Mutational analysis of a minibinder against a bacterial DUF3291 domain-containing protein

The site on this bacterial DUF3291 domain-containing protein poses a mixed chemical problem: aromatic and aliphatic side chains lie beside lysines and arginines, so a binder must cover nonpolar surface while accommodating positive charge. The starting design, a 72-residue minibinder, meets it mainly with two helices and a C-terminal loop.

Target sequence: MPLAQLNISRMLAPDINHPIMADFVAQLDTINQLAEQSDGFIWRLTGDGNDATSLRPFDDERIIVNMSVWASVEQLQAFVFKSNHTAVMKDRRKWFEKPEQIMTVLWWIPTGHVPTVDEAKERLNQLNTNGPGPFAFTFRDVWPEPVETNFM

Starting design: LPPGFDTDVQEDRLVRLYEQIVALLAREEAELEAAGGDAGRRRVRRRYADRLAELKRQFFPIVQYFAIPAGV

The predicted pose of the binder on its target:
Amino acid sequence: MPLAQLNISRMLAPDINHPIMADFVAQLDTINQLAEQSDGFIWRLTGDGNDATSLRPFDDERIIVNMSVWASVEQLQAFVFKSNHTAVMKDRRKWFEKPEQIMTVLWWIPTGHVPTVDEAKERLNQLNTNGPGPFAFTFRDVWPEPVETNFM
Amino acid sequence: LPPGFDTDVQEDRLVRLYEQIVALLAREEAELEAAGGDAGRRRVRRRYADRLAELKRQFFPIVQYFAIPAGV
């Protein structure tokens, strides 16, 4: 089964077009292109452009999202180290608030399913409320994919 | 957040772990390119496996708190 991933961050700036966000925005096309070229990449969420930064799926308009689908957890994990995330990690306090919760959620989806933002929000909420489990988990506590029994 | 989770300390640790993993993977890739055939490549992968696994075991529990807004 494919793996879905959502992560969120809350901007320090009021919107993505604020000058302090420019260096972050400048990195997106390169990182997203590397994702699309990586083994196991299936799909990523986009808005009006080539990234998801135009989307406002939460009431809090300063929250931005990144969502993608991968063939396996291992291929997503490998991508984490193939991209230039060091600069984004080191400079993230220029752009985003310190986290106050788990900011990344993983879950299994049926082959060919395209996850919705509403689906992802519920999975993140379940993870932060109940901890890792079969319906929402993390890189620390990877849950095994469900067994499809209706075929047997 | 977990008790005792210092965001500044953990973010610095995350960056250091990332850099160590990337450097080790680059070294492994160079040895894989020099390896003679599938058996040689398997020996190279075994040589790096334990250290990479240990570093990743430390890395991934931290990264869940520090979402990577582009490309993860």

All structures and changes in binding described here are computed, not measured. Each variant is built on the working design, the best so far, and its mutations are carried forward only where stated.

(1) The first variant is V22M/Y65F. Binder V22, in helix 1, grazes target F81, and binder Y65, in helix 2, rests on target I102. Predicted binding is comparable to that of the starting design. M22 now packs against F81 and F65 keeps the I102 contact, suggesting that the tyrosine hydroxyl is dispensable.

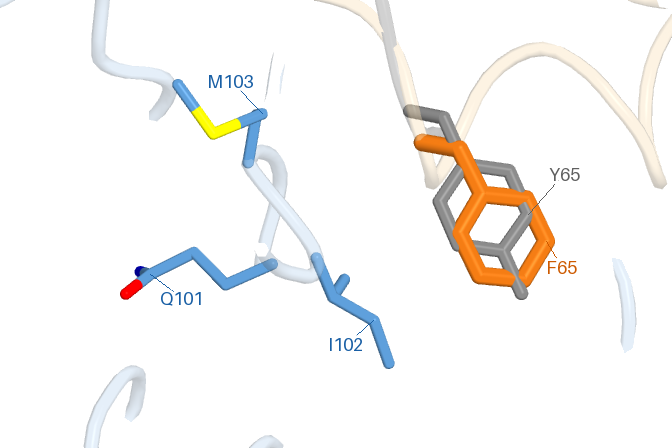
Y65F near target Q101, I102 and M103, with the old side chain gray, the new one orange and target residues blue. Dashes in these pictures mark polar contacts in a single prediction; the text counts only contacts that most of the models share.

(2) D8E/E19D changes two acids in helix 1: D8 forms a salt bridge with target K98, and E19 touches target T86. The model leaves the strength of the interface about the same. E8 keeps its bridge and D19 pairs with target K90, while binder A67 loses a backbone hydrogen bond to target R92. The flexible lysines probably accommodate either acid length.

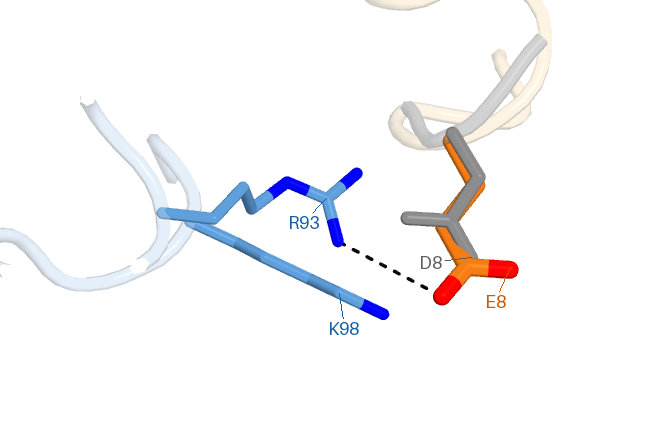
D8E beside target R93 and K98.

(3) D8Y puts an aromatic ring in place of the acid paired with target K98. When it is introduced, the complex is predicted to be about as tight as before. Y8 lies against target R93 and makes a backbone hydrogen bond to it, perhaps offsetting the loss of the K98 bridge and of another between binder E11 and target R92.

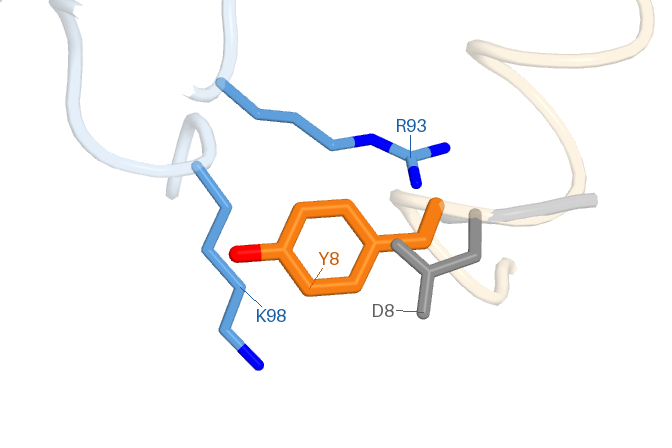
D8Y beside target R93 and K98.

(4) Y18F/Q64M removes polar groups from both helices. Y18 sits among target V80, F81, H85, T86 and M89 and hydrogen-bonds to the nearby backbone; Q64 hydrogen-bonds to target M103, T104 and T138. Once both are replaced, the predicted affinity persists essentially unaltered. F18 retains most of the packing, and M64 keeps the backbone bonds to M103 and T104, so the side-chain hydrogen bonds appear to add little.

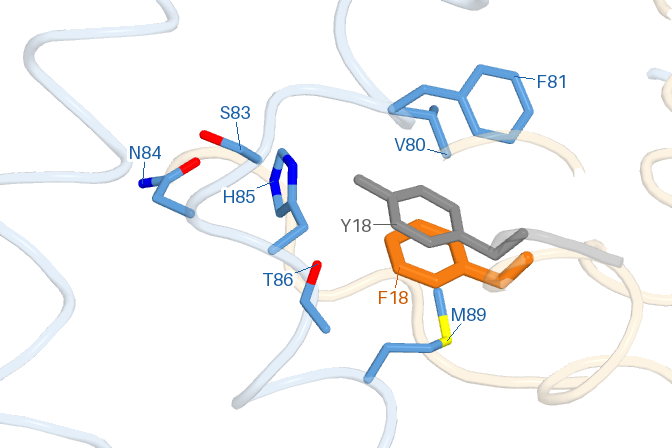
Y18F among target V80, F81, H85, T86 and M89.

(5) Y18N/F59N substitutes asparagine for a ring in each helix, both touching target V80, F81 and M89. Of the two designs, the working design is by far the better predicted binder. No reliable bound structure emerges, so new contacts cannot be assigned. Small amides probably cover this nonpolar patch poorly, although the two mutations cannot be judged separately.

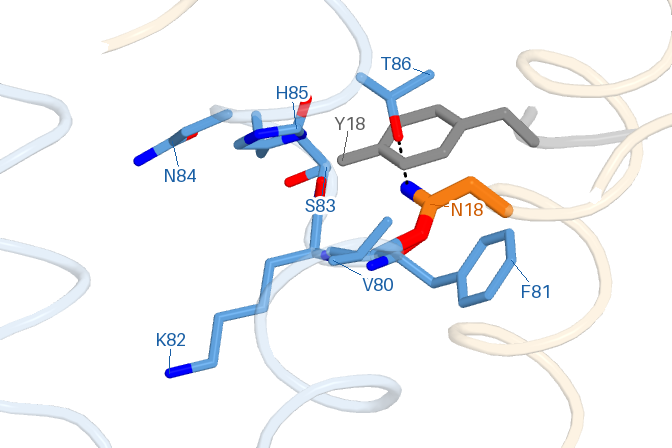
Y18N with target V80, F81, H85 and T86.

(6) K56E/F60W alters helix 2, where K56 touches target F81 and F60 contacts target Q77, F81 and F139. This variant is a stronger predicted binder and becomes the working design. E56 still meets F81, while W60 keeps the old contacts and adds target V80. The larger indole plausibly fills the patch better, but the charge reversal may also contribute.

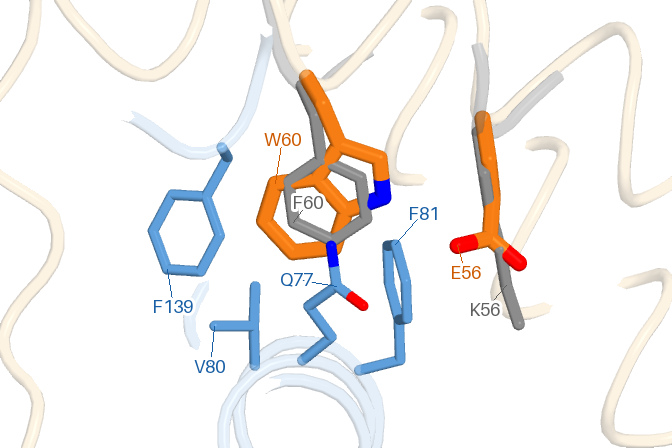
K56E/F60W against target Q77, V80, F81 and F139.

(7) G71A adds a methyl group in the C-terminal loop, where glycine only brushes target N32, A35, R44 and their neighbors. The model indicates little change in binding. A71 packs against R44, but binder P69 leaves target I31 and binder A70 loses backbone hydrogen bonds to target Q5 and N66. These changes may cancel.

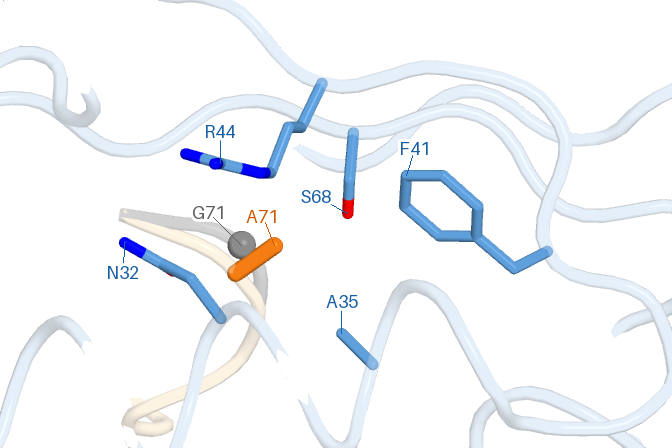
G71A near target N32, A35 and R44.

(8) E19W/W60T replaces a helix 1 acid that touches target T86 and pairs with target K90, along with the helix 2 indole on target Q77, V80, F81 and F139. With these mutations, the predicted complex is far weaker. Its structure is too uncertain to assign contacts. Threonine is probably too small to replace the indole, though exchanging the acid for a bulky ring may also cost.

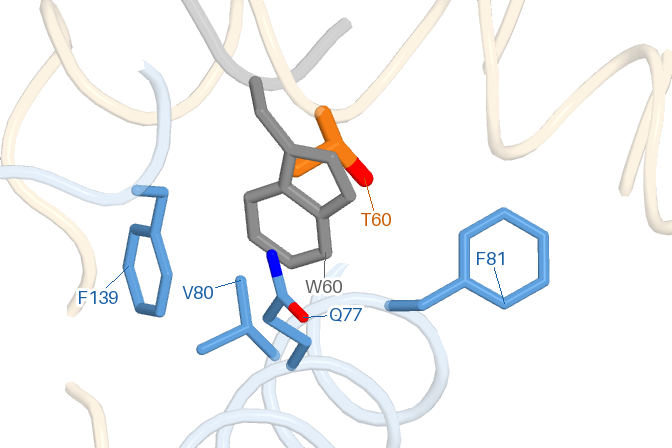
W60T with target Q77, V80, F81 and F139.

(9) W60M/P61N changes the same indole and the adjacent proline, which rests on target R140. Once both are introduced, the modelled interaction weakens greatly. M60 and N61 touch the same residues as their predecessors, so those contacts do not explain the drop. Binder Y18 loses hydrogen bonds to the backbone of target V80 and H85, hinting that the more flexible replacements seat the helices differently.

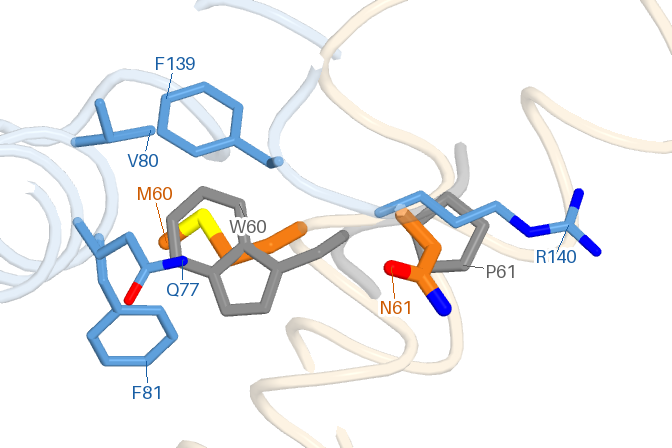
W60M/P61N near target Q77, F81, F139 and R140.

(10) I68P changes a loop residue that contacts target V80 and H85 and makes a backbone hydrogen bond to target N7. Between the variant and the working design, neither is the clearly better predicted binder. P68 packs against N7 without the hydrogen bond, and binder P69 and A70 lose contacts. A stiffer loop may compensate for these losses.

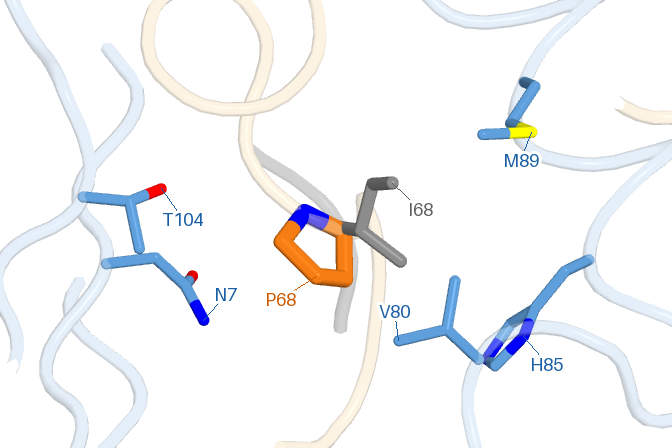
I68P among target N7, V80 and H85.

(11) Y18F, now alone, removes the hydroxyl that bonds to the backbone of target V80, S83 and H85. The variant is comparable to the working design in predicted affinity. F18 preserves the packing against target V80, F81, H85, T86 and M89. Together with variants 4 and 5, this suggests that the ring matters more than its hydroxyl.

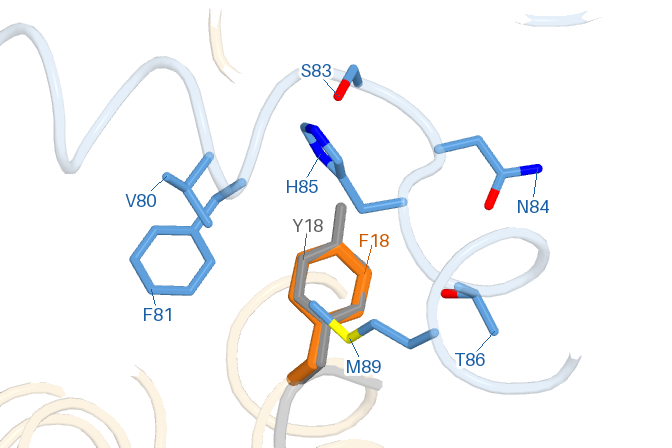
Y18F with target V80, F81, S83, H85 and M89.

(12) T7P/I68P combines a proline in helix 1, where T7 touches target K98 and P99, with the loop mutation beside target N7, V80 and H85. The model indicates a stronger interface, and both mutations enter the working design. P7 keeps the threonine's partners, P68 meets target N7 and T104, and binder Y65 gains target P99 and Q101. Because I68P alone changes little, the gain appears to need T7P, by itself or in combination. Proline may help fix the start of helix 1.

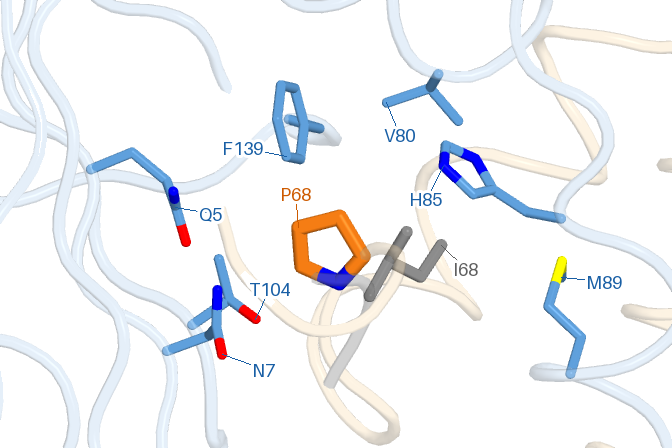
I68P near target N7, V80, H85 and T104.

(13) V63F enlarges a helix 2 residue that touches target F139. When it is introduced, the predicted complex is tighter, and the mutation is carried forward. F63 keeps F139 and also reaches target V80 and M89. The ring likely fills nonpolar space that valine cannot span.

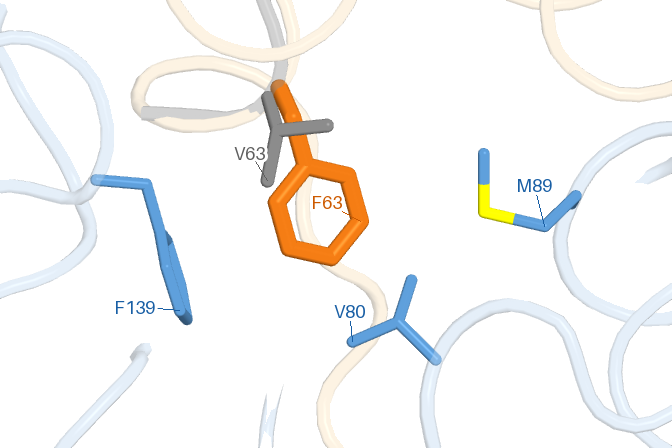
V63F among target V80, M89 and F139.

(14) W60L/F63V makes two helix 2 aromatics aliphatic. W60 contacts target Q77, V80, F81 and F139, and F63 contacts target V80, M89 and F139. Once both are replaced, the computed interaction weakens sharply. L60 loses V80 and F81, V63 loses M89, and binder Y18 and V22 also part from F81. The smaller side chains probably leave the patch underfilled.

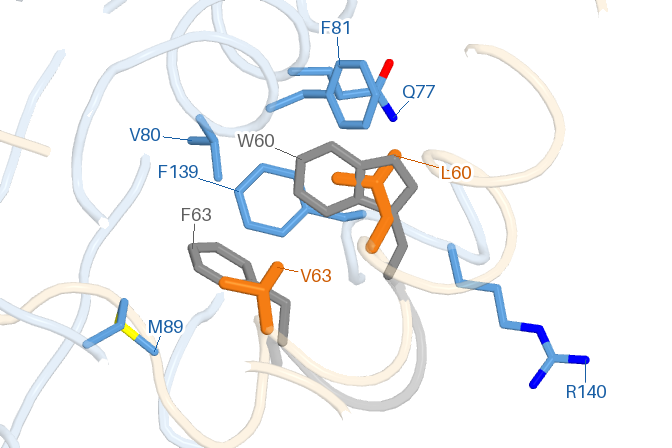
W60L/F63V with target Q77, V80, F81, M89 and F139.

(15) E11W/F63V replaces the helix 1 acid paired with target R92 and R93, and the ring spanning target V80, M89 and F139. Of the two designs, the working design is expected to bind better. W11 trades the salt bridges for packing against M89, R92 and R93 and a hydrogen bond to the M89 backbone, while V63 reaches only F139. Undoing variant 13 could account for the decline, leaving the effect of E11W uncertain.

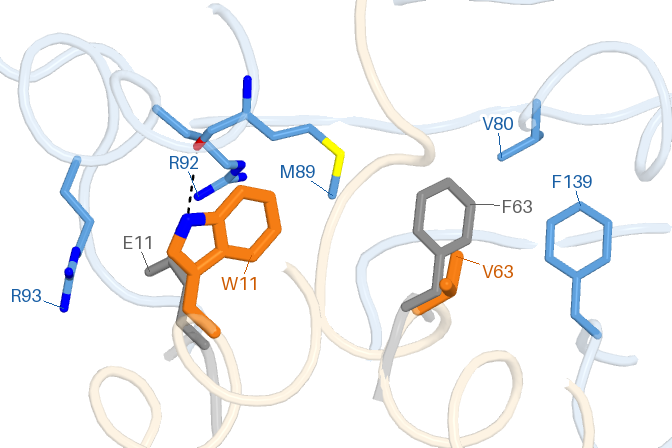
E11W/F63V with target V80, M89, R92, R93 and F139.

(16) Y18F/Q20E alters helix 1, where Y18 now hydrogen-bonds to the backbone of target V80 and K82, and Q20 has no persistent partner on the target. Predicted binding is on a par with the working design. F18 stays against target F81, H85, T86 and M89, and E20 remains unengaged, again suggesting that the hydroxyl is optional.

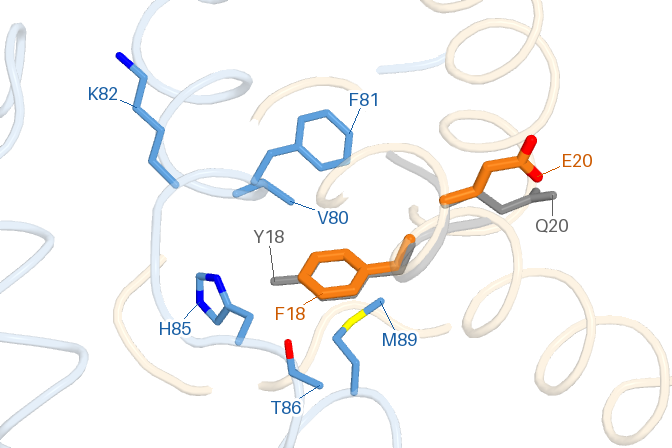
Y18F/Q20E with target V80, F81, K82, H85, T86 and M89.

The best design overall is variant 13, which carries T7P/K56E/F60W/V63F/I68P. It is predicted to bind far better than the starting design, and its interface is modelled with confidence.

Final design: LPPGFDPDVQEDRLVRLYEQIVALLAREEAELEAAGGDAGRRRVRRRYADRLAELERQFWPIFQYFAPPAGV

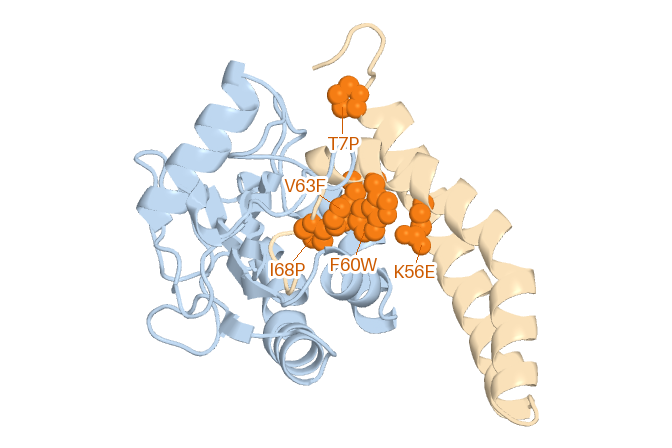
The whole final complex, with the target pale blue, the binder pale orange and side chains that differ from the start as orange spheres.

The predictions favor a binder that covers target V80, F81, M89 and F139 with aromatic rings: tyrosine or phenylalanine at binder position 18, phenylalanine at 59 and 63, and tryptophan at 60, the last introduced together with E56. Around this core, binder position 64 bonds through its backbone to target M103 and T104, and prolines at 7 and 68 are favored as a pair. Binder acids at 8, 11, 12 and 19 complement target K90, R92, R93 and K98, although this rim seems permissive, with position 8 also accepting tyrosine. The change to avoid is exchanging core rings for smaller polar or aliphatic side chains, a feature of every variant predicted to bind worse.